# Side-chain edits in an antibody Fv modelled against UPF0235 protein E6K63_04520

The target was UPF0235 protein E6K63_04520 from Nitrospirota: MSRSSVRDSPEGAVLTVQVQPKAARTEYMGTHGDALKFRVAAPPVEGAANEALRSFLAQRFGLSKGAVVVRAGLASRRKQVLLTGVPASLVRDVLPDRPSRSESRGGNRLRDTAV

The starting Fv, numbered sequentially along each chain, was: VH: EVQLQQSGAELVKPGASVKLSCTASGFTDNDYIMHWVKQRPEQGLEWIGRIITDLGKAKYDPKFQGKATITADTSSNTAYLQLSSLTSEDTAVYYCARYGEKYYWGQGTTLTVSS VL: DIVLTQSQKFMSTSVGDRVSVTCKASQNVGSFLAWYQQKPGQSPKALIYSSRTRLSGVPDRFTGSGSGTDFTLTISNVQSEDLAEYFCQQYYSSFYTFGGGTKLEIK

Predicted complex (target, then binder):
């Protein structure tokens, strides 16, 4: 469990996120260092990656887009994202701590390991 | 127009197993978290567990570990709760619930365990 | 285990009154607390999440307050249709728990 990738705040969970643009689809890749890594289906232009990330997280957690706030790193691949009203415990369950998919090239069995 | 429809009432004998279902309709996504809740008049509401359908993984309250098995079939948007080795303590109303922008609850399924 | 205690099992009131339903958590749950209403013969209905945020369609006479361990659901200008049982629920932990409930009777 990495304390630096997900933490509680009074408003909700704050995520440390690493974003890789120009992907075919937006997806969660697992953890990389102290960050939750995502590929985003967005060009490498300012704002597009943020919107792709916000839409993905809103859908995964059942939130409106307004409830997903990029609090820091608007122009950076490394961002701080608030999920309003969501506890860190739920984030860890929905976005589990596992090796990044780009680093985990083993078969599908590595991604199916139960806790 | 969004609904969680649960399977009908069940009357079963002690020692048997039962599988209850909860079908989601009117939602625009197939990746969701489904919760199961038990209700008895004297014991109130008890959270059984949840399944994250994208991952196919369930988490249970320790009191239901070994008693309950939660699964999902994403092709039919249906989640299941299986209860094994039934006793009179399993007599209850069982709800499925899906949290999101709104909180959706099924209508409940009454399970009666009687010799 | 995070235990939620609703110390009053029953409350009785009249239309137009103000009532407060309390919920105490055995440990700090931040603001990750919800309130539910359950009318006789119906499924629970969520009223409040994040301690004080009303869900869409919930009348503004329902207000939530508190954080940490002490939480209150206040119903102002009580209406006859508020006859129900009210439950608190924490979702701070991966293992959700509910309070024991408070039945509100309207005279």
């Amino acid at each position: 469990m990495s304390r630096s990738s997900v933490r509680d705040s009074p408003e909700g969970a704050v995520l440390t996120v690493q974003v890789q643009p120009k992907a075919a689809r937006t997806e969660y890749m697992g953890t990389h260092g102290d960050a939750l890594k995502f590929r985003v289906a967005a060009p490498p232009v300012e704002g597009a990656a943020n919107e792709a990330l916000r839409s993905f997280l809103a859908q995964r957690f059942g939130l409106s887009k307004g409830a997903v706030v990029v609090r820091a790193g608007l122009a950076s691949r490394r961002k701080q994202v608030l999920l309003t009203g969501v506890p860190a415990s739920l984030v860890r369950d929905v976005l589990p701590d596992r090796p990044s998919r780009s680093e985990s090239r083993g078969g599908n069995r590595l991604r199916d390991t139960a806790v | 127009e969004v609904q969680l429809q649960q399977s009908g009432a069940e009357l079963v004998k002690p020692g048997a197993s039962v599988k209850l279902s909860c079908t989601a309709s009117g939602f625009t996504d197939n990746d969701y978290i489904m919760h199961w809740v038990k209700q008895r008049p004297e014991q109130g509401l008890e959270w059984i567990g949840r399944i994250i359908t994208d991952l196919g993984k369930a988490k249970y309250d320790p009191k239901f570990q070994g008693k309950a098995t939660i699964t999902a079939d994403t092709s039919s948007n249906t989640a299941y709760l299986q209860l094994s080795s039934l006793t009179s303590e399993d007599t209850a109303v069982y709800y499925c619930a899906r949290y999101g922008e709104k909180y959706y609850w099924g209508q409940g399924t009454t399970l009666t365990v009687s010799s | 285990d995070i235990v939620l205690t609703q110390s009053q099992k029953f409350m009785s009131t009249s239309v137009g009154d103000r009532v407060s339903v309390t919920c105490k958590a055995s440990q700090n749950v931040g603001s990750f607390l919800a309130w539910y209403q359950q009318k006789p013969g119906q499924s629970p209905k969520a009223l409040i999440y994040s301690s004080r945020t009303r869900l869409s369609g919930v009348p503004d006479r329902f207000t939530g307050s508190g954080s940490g361990t002490d939480f209150t659901l206040t119903i102002s200008n009580v209406q006859s249709e508020d006859l129900a049982e009210y439950f608190c629920q924490q979702y701070y932990s991966s293992f959700y728990t509910f309070g024991g409930g408070t039945k509100l009777e309207i005279k």

All structures were computed, and every judgement of binding came from a prediction about the interface, not from a measurement.

## CDR-H2 and the light-chain aromatics

Heavy-chain K57T, in CDR-H2, gave a predicted gain over the starting design and became the running best. Neither lysine nor threonine made a lasting contact with the target. Heavy-chain E101 newly packed against target S64, but the contacts did not reveal how the edit helped.

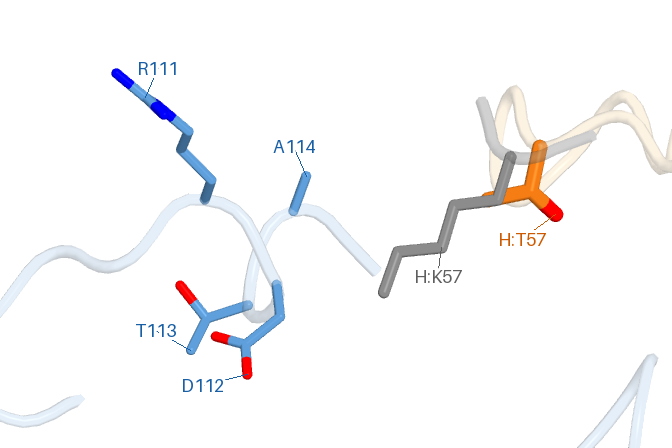
Heavy-chain K57T is shown with target R111, D112, T113 and A114, with the old side chain gray, the new one orange and the target's residues blue. These views use one predicted model apiece and draw its polar contacts as dashes; the text follows the consensus of the predictions, so the two can differ.

Light-chain F32R, in CDR-L1, was predicted to destabilize the complex. Phenylalanine had covered target G12, G85, V86 and P87; arginine kept only V86 and hydrogen-bonded to the backbone of target F61. The binder shifted, and heavy-chain I33 left target L90. A new salt bridge from heavy-chain D31 to target R60 apparently could not make up for losing a ring on this largely nonpolar patch.

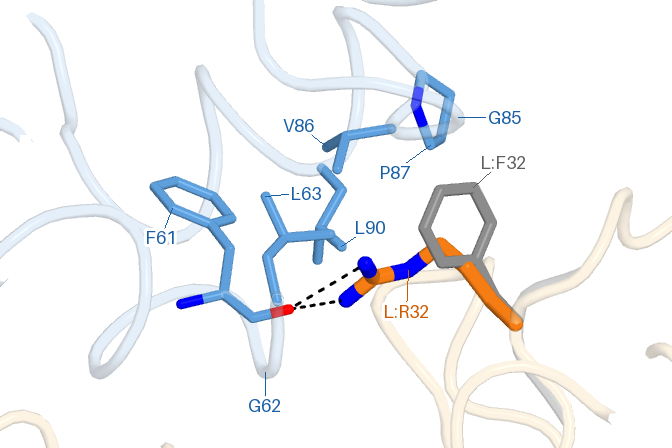
Light-chain F32R is shown with target F61, G85, V86 and P87, with the old binder laid onto the new pose.

Heavy-chain D29H with light-chain F32T/S93T produced a large predicted loss, and the variant could not be placed reliably on the target. Heavy-chain D29 had rested against target Q59, while light-chain S93 only grazed target S89. Threonine's inability to cover the phenylalanine's patch was a plausible cause, though no edit was isolated.

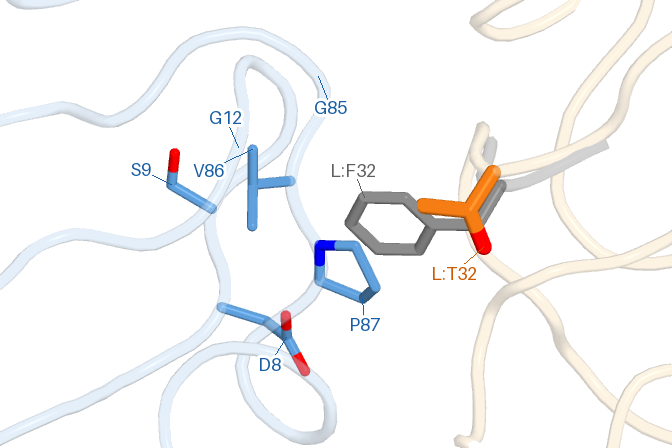
Light-chain F32T is shown with target G12, G85, V86 and P87, with the variant laid onto the earlier design's pose.

For heavy-chain D54W with light-chain F32W/Y91W, the prediction was a loss. Heavy-chain W54 exchanged a salt bridge to target R60 for packing on R60 and V94. Light-chain W32 no longer reached target V86, while light-chain W91 added target G85 to its contact with P87. Heavy-chain D31 paired with target R60, but heavy-chain I33 lost target L90. Larger rings seemed to rearrange the packing without improving it.

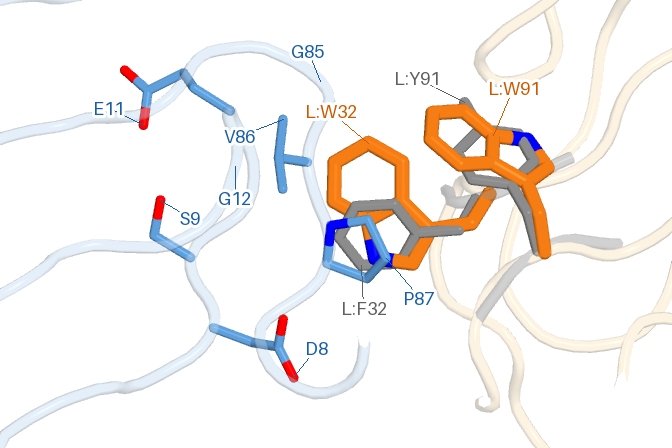
Light-chain F32W/Y91W is shown with target G12, G85, V86 and P87.

Heavy-chain R50E/I52R with light-chain Y92D was predicted to destabilize the complex severely, leaving no dependable binding mode. In CDR-H2, R50 had formed a salt bridge with target D93, and I52 had packed on target D93 and V94. The light-chain Y92 backbone had hydrogen-bonded to target S89. Placing an acid opposite D93 probably caused repulsion, although the other new charges may have contributed.

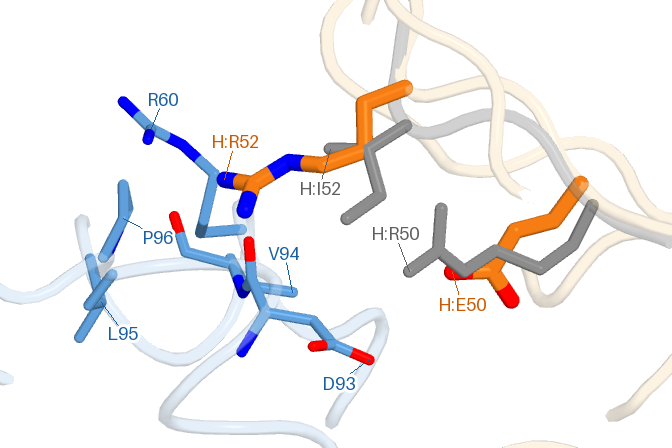
Heavy-chain R50E/I52R is shown with target R60, D93 and V94, with the variant laid onto the earlier design's pose.

A single edit in CDR-H2, heavy-chain L55W, led to a large predicted loss. Leucine had lain against target V94 and P96, whereas tryptophan left V94 and met target Y28, P96 and P99. The binder moved and made some new contacts, but heavy-chain I52 and light-chain S94 both lost target D93, and heavy-chain I33 lost target L90. The indole was probably too bulky for the original fit.

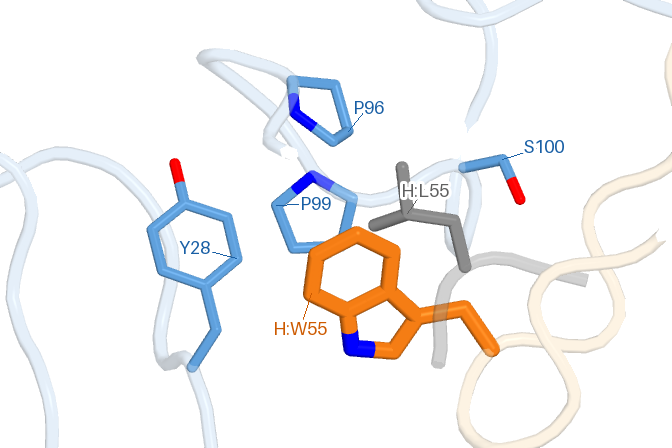
Heavy-chain L55W is shown with target Y28, P96 and P99, with the old binder laid onto the new pose.

## CDR-L3 and the target helix bearing S89 and D93

Combining heavy-chain K59H with light-chain F32V/Y92E brought a large predicted loss and an uncertain placement. Histidine, mostly neutral, would be a poor replacement for heavy-chain K59 in its salt bridge to target D93. The variant also removed both the light-chain ring over target P87 and the tyrosine whose backbone bound target S89, so the cause was ambiguous.

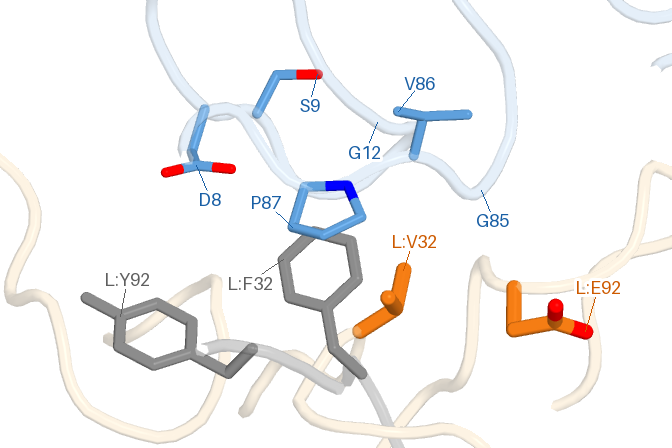
Light-chain F32V/Y92E is shown with target D8, G12, V86 and P87.

Heavy-chain I33Y with light-chain F32I/Y92R was predicted to be strongly destabilizing, and no convincing complex emerged. Tyrosine may have been too large where heavy-chain I33 of CDR-H1 had met target L90. Equally, the light chain again lost two aromatics, and isoleucine, though hydrophobic, offered no flat face to target G85 and P87.

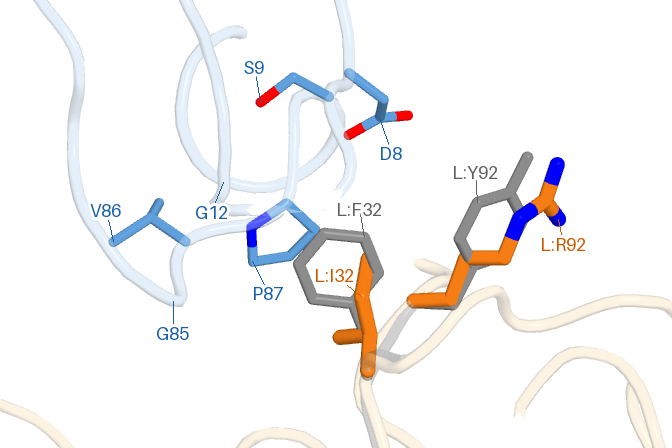
Light-chain F32I/Y92R is shown with target G12, G85, V86 and P87, with the variant laid onto the earlier design's pose.

The CDR-L3 edits light-chain Y91S/S93G/S94L incurred a large predicted loss, with the binder's position unresolved. They removed the Y91 ring that had packed on target P87 and the S94 hydroxyl that had hydrogen-bonded to target D93. Glycine may also have loosened the loop, but the three effects could not be separated.

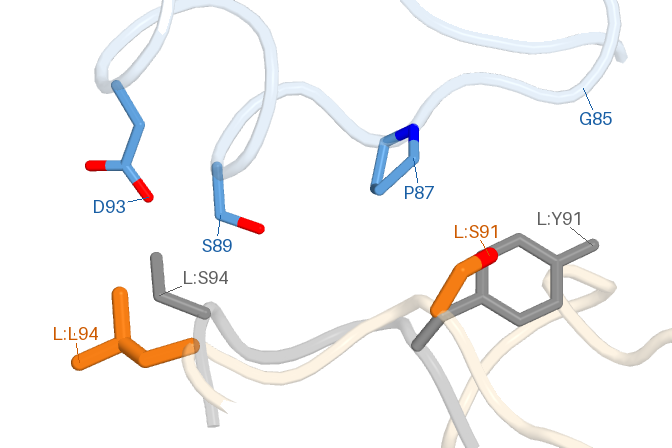
Light-chain Y91S/S94L is shown with target P87, S89 and D93.

Heavy-chain L55K was predicted to destabilize the complex greatly. Lysine scarcely reached target V94 and P96, which leucine had covered, and neighbouring heavy-chain I52 lost target D93. Small additions elsewhere, such as heavy-chain D31 against target Q59, did not compensate. Together with the tryptophan result, this suggested that the site needed a nonpolar side chain of moderate size.

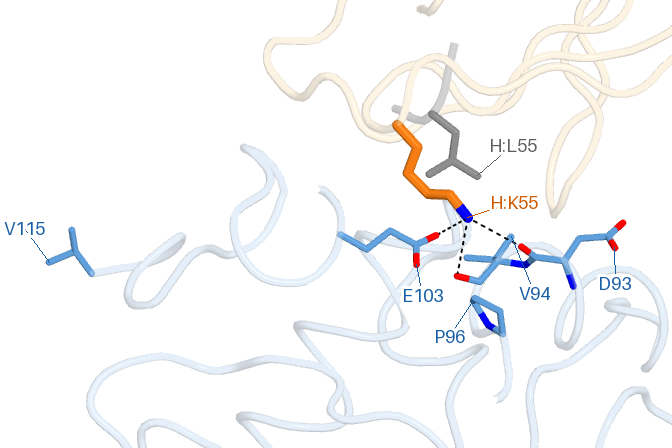
Heavy-chain L55K is shown with target D93, V94 and P96.

Heavy-chain D29E/I33L with light-chain S93T left predicted stability essentially unchanged, and the running best was retained. Heavy-chain E29 still lay against target Q59, and light-chain T93 brushed target S89 as serine had. Heavy-chain L33 drew back from target L90, while heavy-chain E101 gained a hydrogen bond to the target S64 backbone. These conservative edits were either tolerated individually or offset one another.

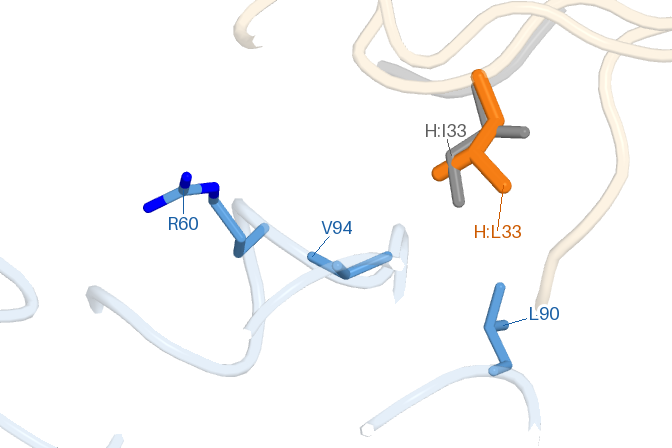
Heavy-chain I33L is shown with target R60, L90 and V94.

## The target surfaces around D8 and R60

Heavy-chain T53P with light-chain F32Y/Y96W was predicted to stabilize the complex, and all three edits entered the running best. Light-chain Y32 kept a ring against target G12, V86 and P87, packed on target D8, and added hydrogen bonds to D8 and the V86 backbone. Heavy-chain position 53 and light-chain position 96 had no persistent target contact before or after. The new hydroxyl was the most visible explanation, but indirect effects on loop shape could not be excluded.

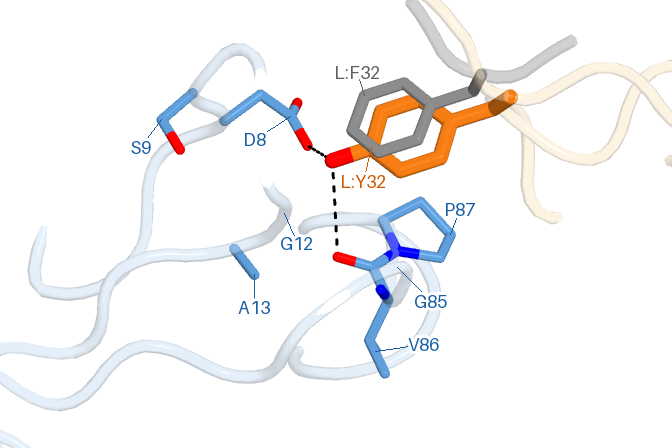
Light-chain F32Y is shown with target D8, G12, V86 and P87.

Against this new running best, heavy-chain N30I/L55I with light-chain S93N registered a predicted loss. Heavy-chain I30 largely gave up the asparagine's contact with target Q59, and heavy-chain I55 held target V94 but not P96. Light-chain N93 remained marginal to target S89. Either isoleucine, branched close to the backbone, may have fitted less well than the residue it replaced.

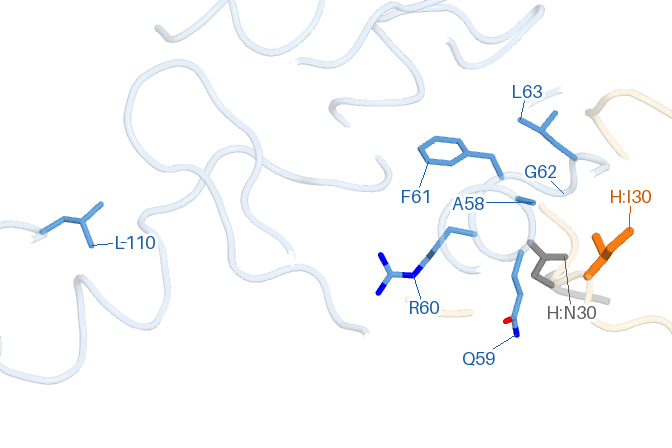
Heavy-chain N30I is shown with target Q59, R60, F61 and G62.

Heavy-chain Y32G, in CDR-H1, made no appreciable predicted difference and was not carried forward. The tyrosine's packing on target R60 disappeared and the binder shifted. This ring therefore appeared dispensable.

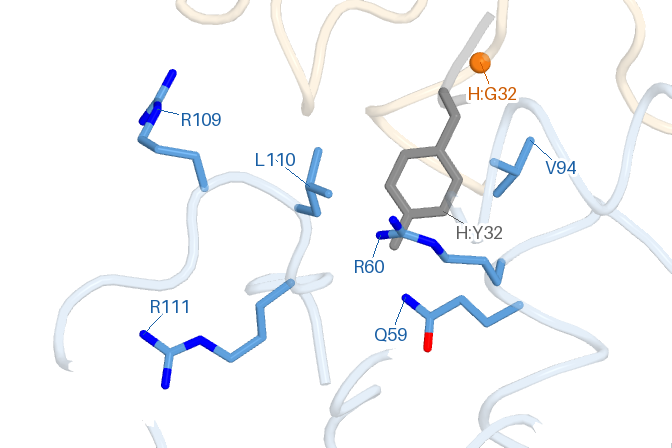
Heavy-chain Y32G is shown with target Q59, R60 and V94.

With heavy-chain Y99W/E101Q and light-chain Y32W, the predicted loss was large. In CDR-H3, W99 still packed on target L90, while Q101 touched target G62 without the earlier backbone hydrogen bond. Light-chain W32 covered target G12, G85, V86 and P87 but lost the hydrogen bonds to D8 and V86. Losing those bonds was a likely cost, though not an isolated one, and new contacts from heavy-chain D31 and I33 did not offset the changes.

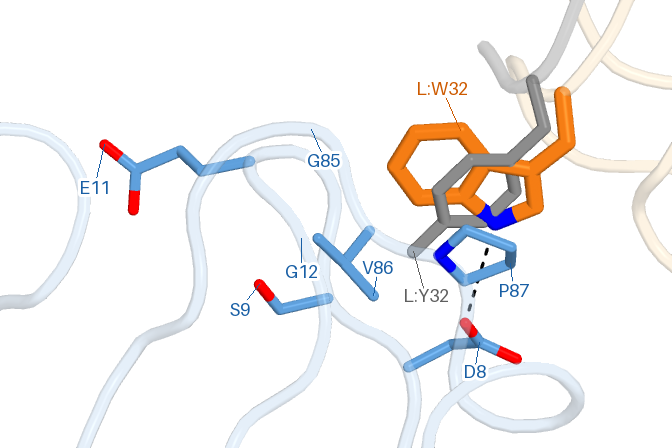
Light-chain Y32W is shown with target D8, G12, V86 and P87.

Light-chain Y92L was predicted to destabilize the complex sharply. The backbone hydrogen bond to target S89 survived, although the binder shifted and heavy-chain I33 picked up target V94. The contacts did not account for so large an effect; the tyrosine may have supported the light-chain loops. Its replacement may also have contributed to the earlier losses with aspartate, glutamate and arginine here.

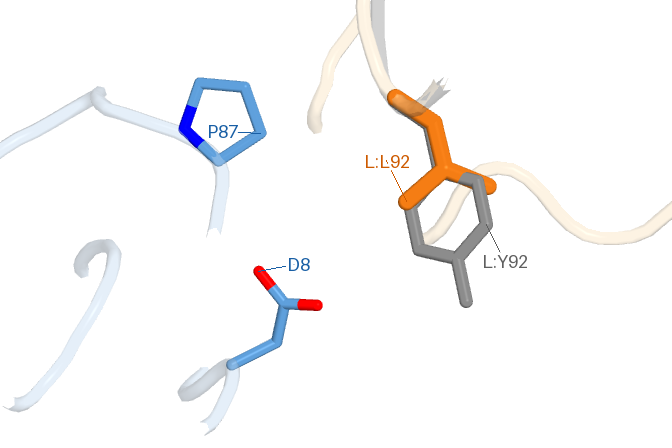
Light-chain Y92L is shown with target D8 and P87.

Heavy-chain R50E, now made alone, caused a large predicted loss, and no trustworthy arrangement of the complex was found. The edit replaced a salt-bridge partner of target D93 with a like charge. It thus supported the earlier inference that this reversal could disrupt the modelled interface without other edits.

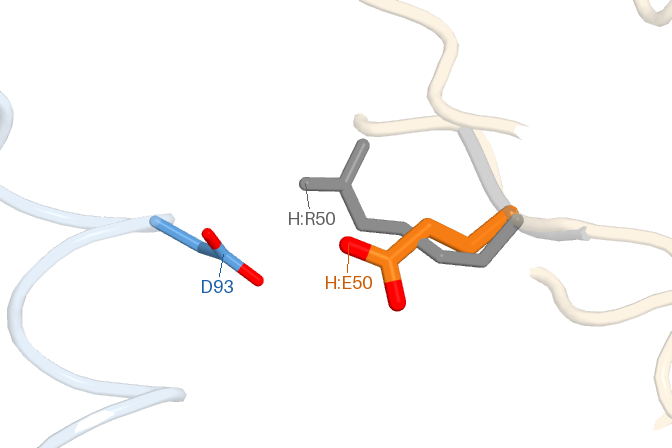
Heavy-chain R50E is shown with target D93, with the variant laid onto the earlier design's pose.

Heavy-chain D31V/Y32A/E101Q yielded a predicted gain and became the running best. In CDR-H1, D31 had made no stable contact, whereas V31 packed on target R60 and V94 and formed a backbone-to-backbone hydrogen bond with R60. The heavy-chain D29 backbone also bonded to target Q59. Heavy-chain A32 gave up target R60, and heavy-chain Q101 again traded its backbone bond to target G62 for packing. Valine plausibly seated the loop closer to the helix, perhaps helped by the smaller neighbour, but its share was not isolated.

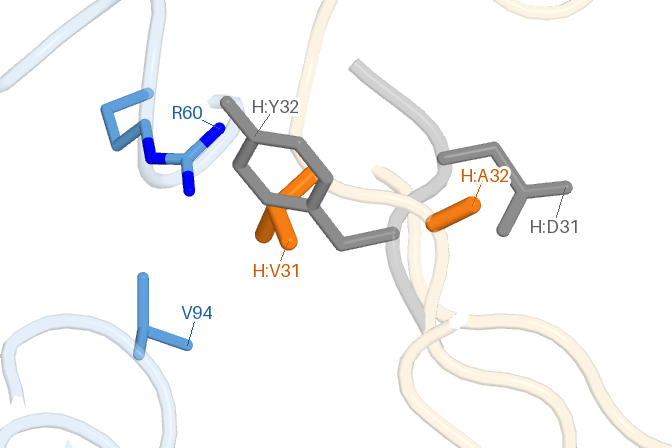
Heavy-chain D31V/Y32A is shown with target R60 and V94, with the old binder laid onto the new pose.

## The interface as a whole

The best design overall carried heavy-chain D31V/Y32A/T53P/K57T/E101Q and light-chain F32Y/Y96W. It showed a large predicted gain over the start, and its interface was modelled with confidence.

Its sequence was: VH: EVQLQQSGAELVKPGASVKLSCTASGFTDNVAIMHWVKQRPEQGLEWIGRIIPDLGTAKYDPKFQGKATITADTSSNTAYLQLSSLTSEDTAVYYCARYGQKYYWGQGTTLTVSS VL: DIVLTQSQKFMSTSVGDRVSVTCKASQNVGSYLAWYQQKPGQSPKALIYSSRTRLSGVPDRFTGSGSGTDFTLTISNVQSEDLAEYFCQQYYSSFWTFGGGTKLEIK

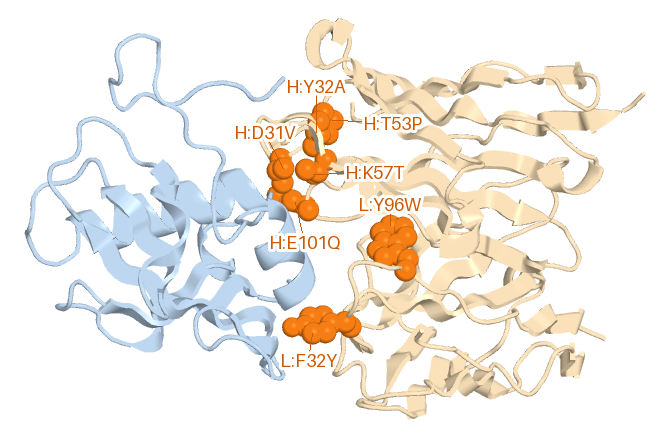
The whole final complex is shown with the target pale blue, the binder pale orange and the side chains that differ from the start as orange spheres.

The predictions favored positive charge around target D93, supplied by heavy-chain R50 and K59 and supported by the light-chain S94 hydroxyl and heavy-chain I52 packing. The evidence was most direct for R50. Over target V86 and P87 they favored aromatic rings at light-chain positions 32 and 91, with tyrosine at 32 also able to hydrogen-bond to target D8 and the V86 backbone. Light-chain Y92 was preferred even though its bond to target S89 used only the backbone.

Along target Q59 to G62, the best design relied on backbone hydrogen bonds and a compact nonpolar residue at heavy-chain position 31, with no need for a ring at heavy-chain position 32. Heavy-chain Y99 packed on target F61 and L90 and bonded to the F61 backbone. Leucine was the preferred residue at heavy-chain position 55, where it had met target V94 and P96 in earlier designs.

The predictions argued against an acid at heavy-chain position 50, against tryptophan or lysine at heavy-chain position 55, and against replacing light-chain Y92. At light-chain position 32, arginine was disfavored on its own, and every variant carrying tryptophan or a small branched residue there gave a predicted loss, though always in combination with other edits.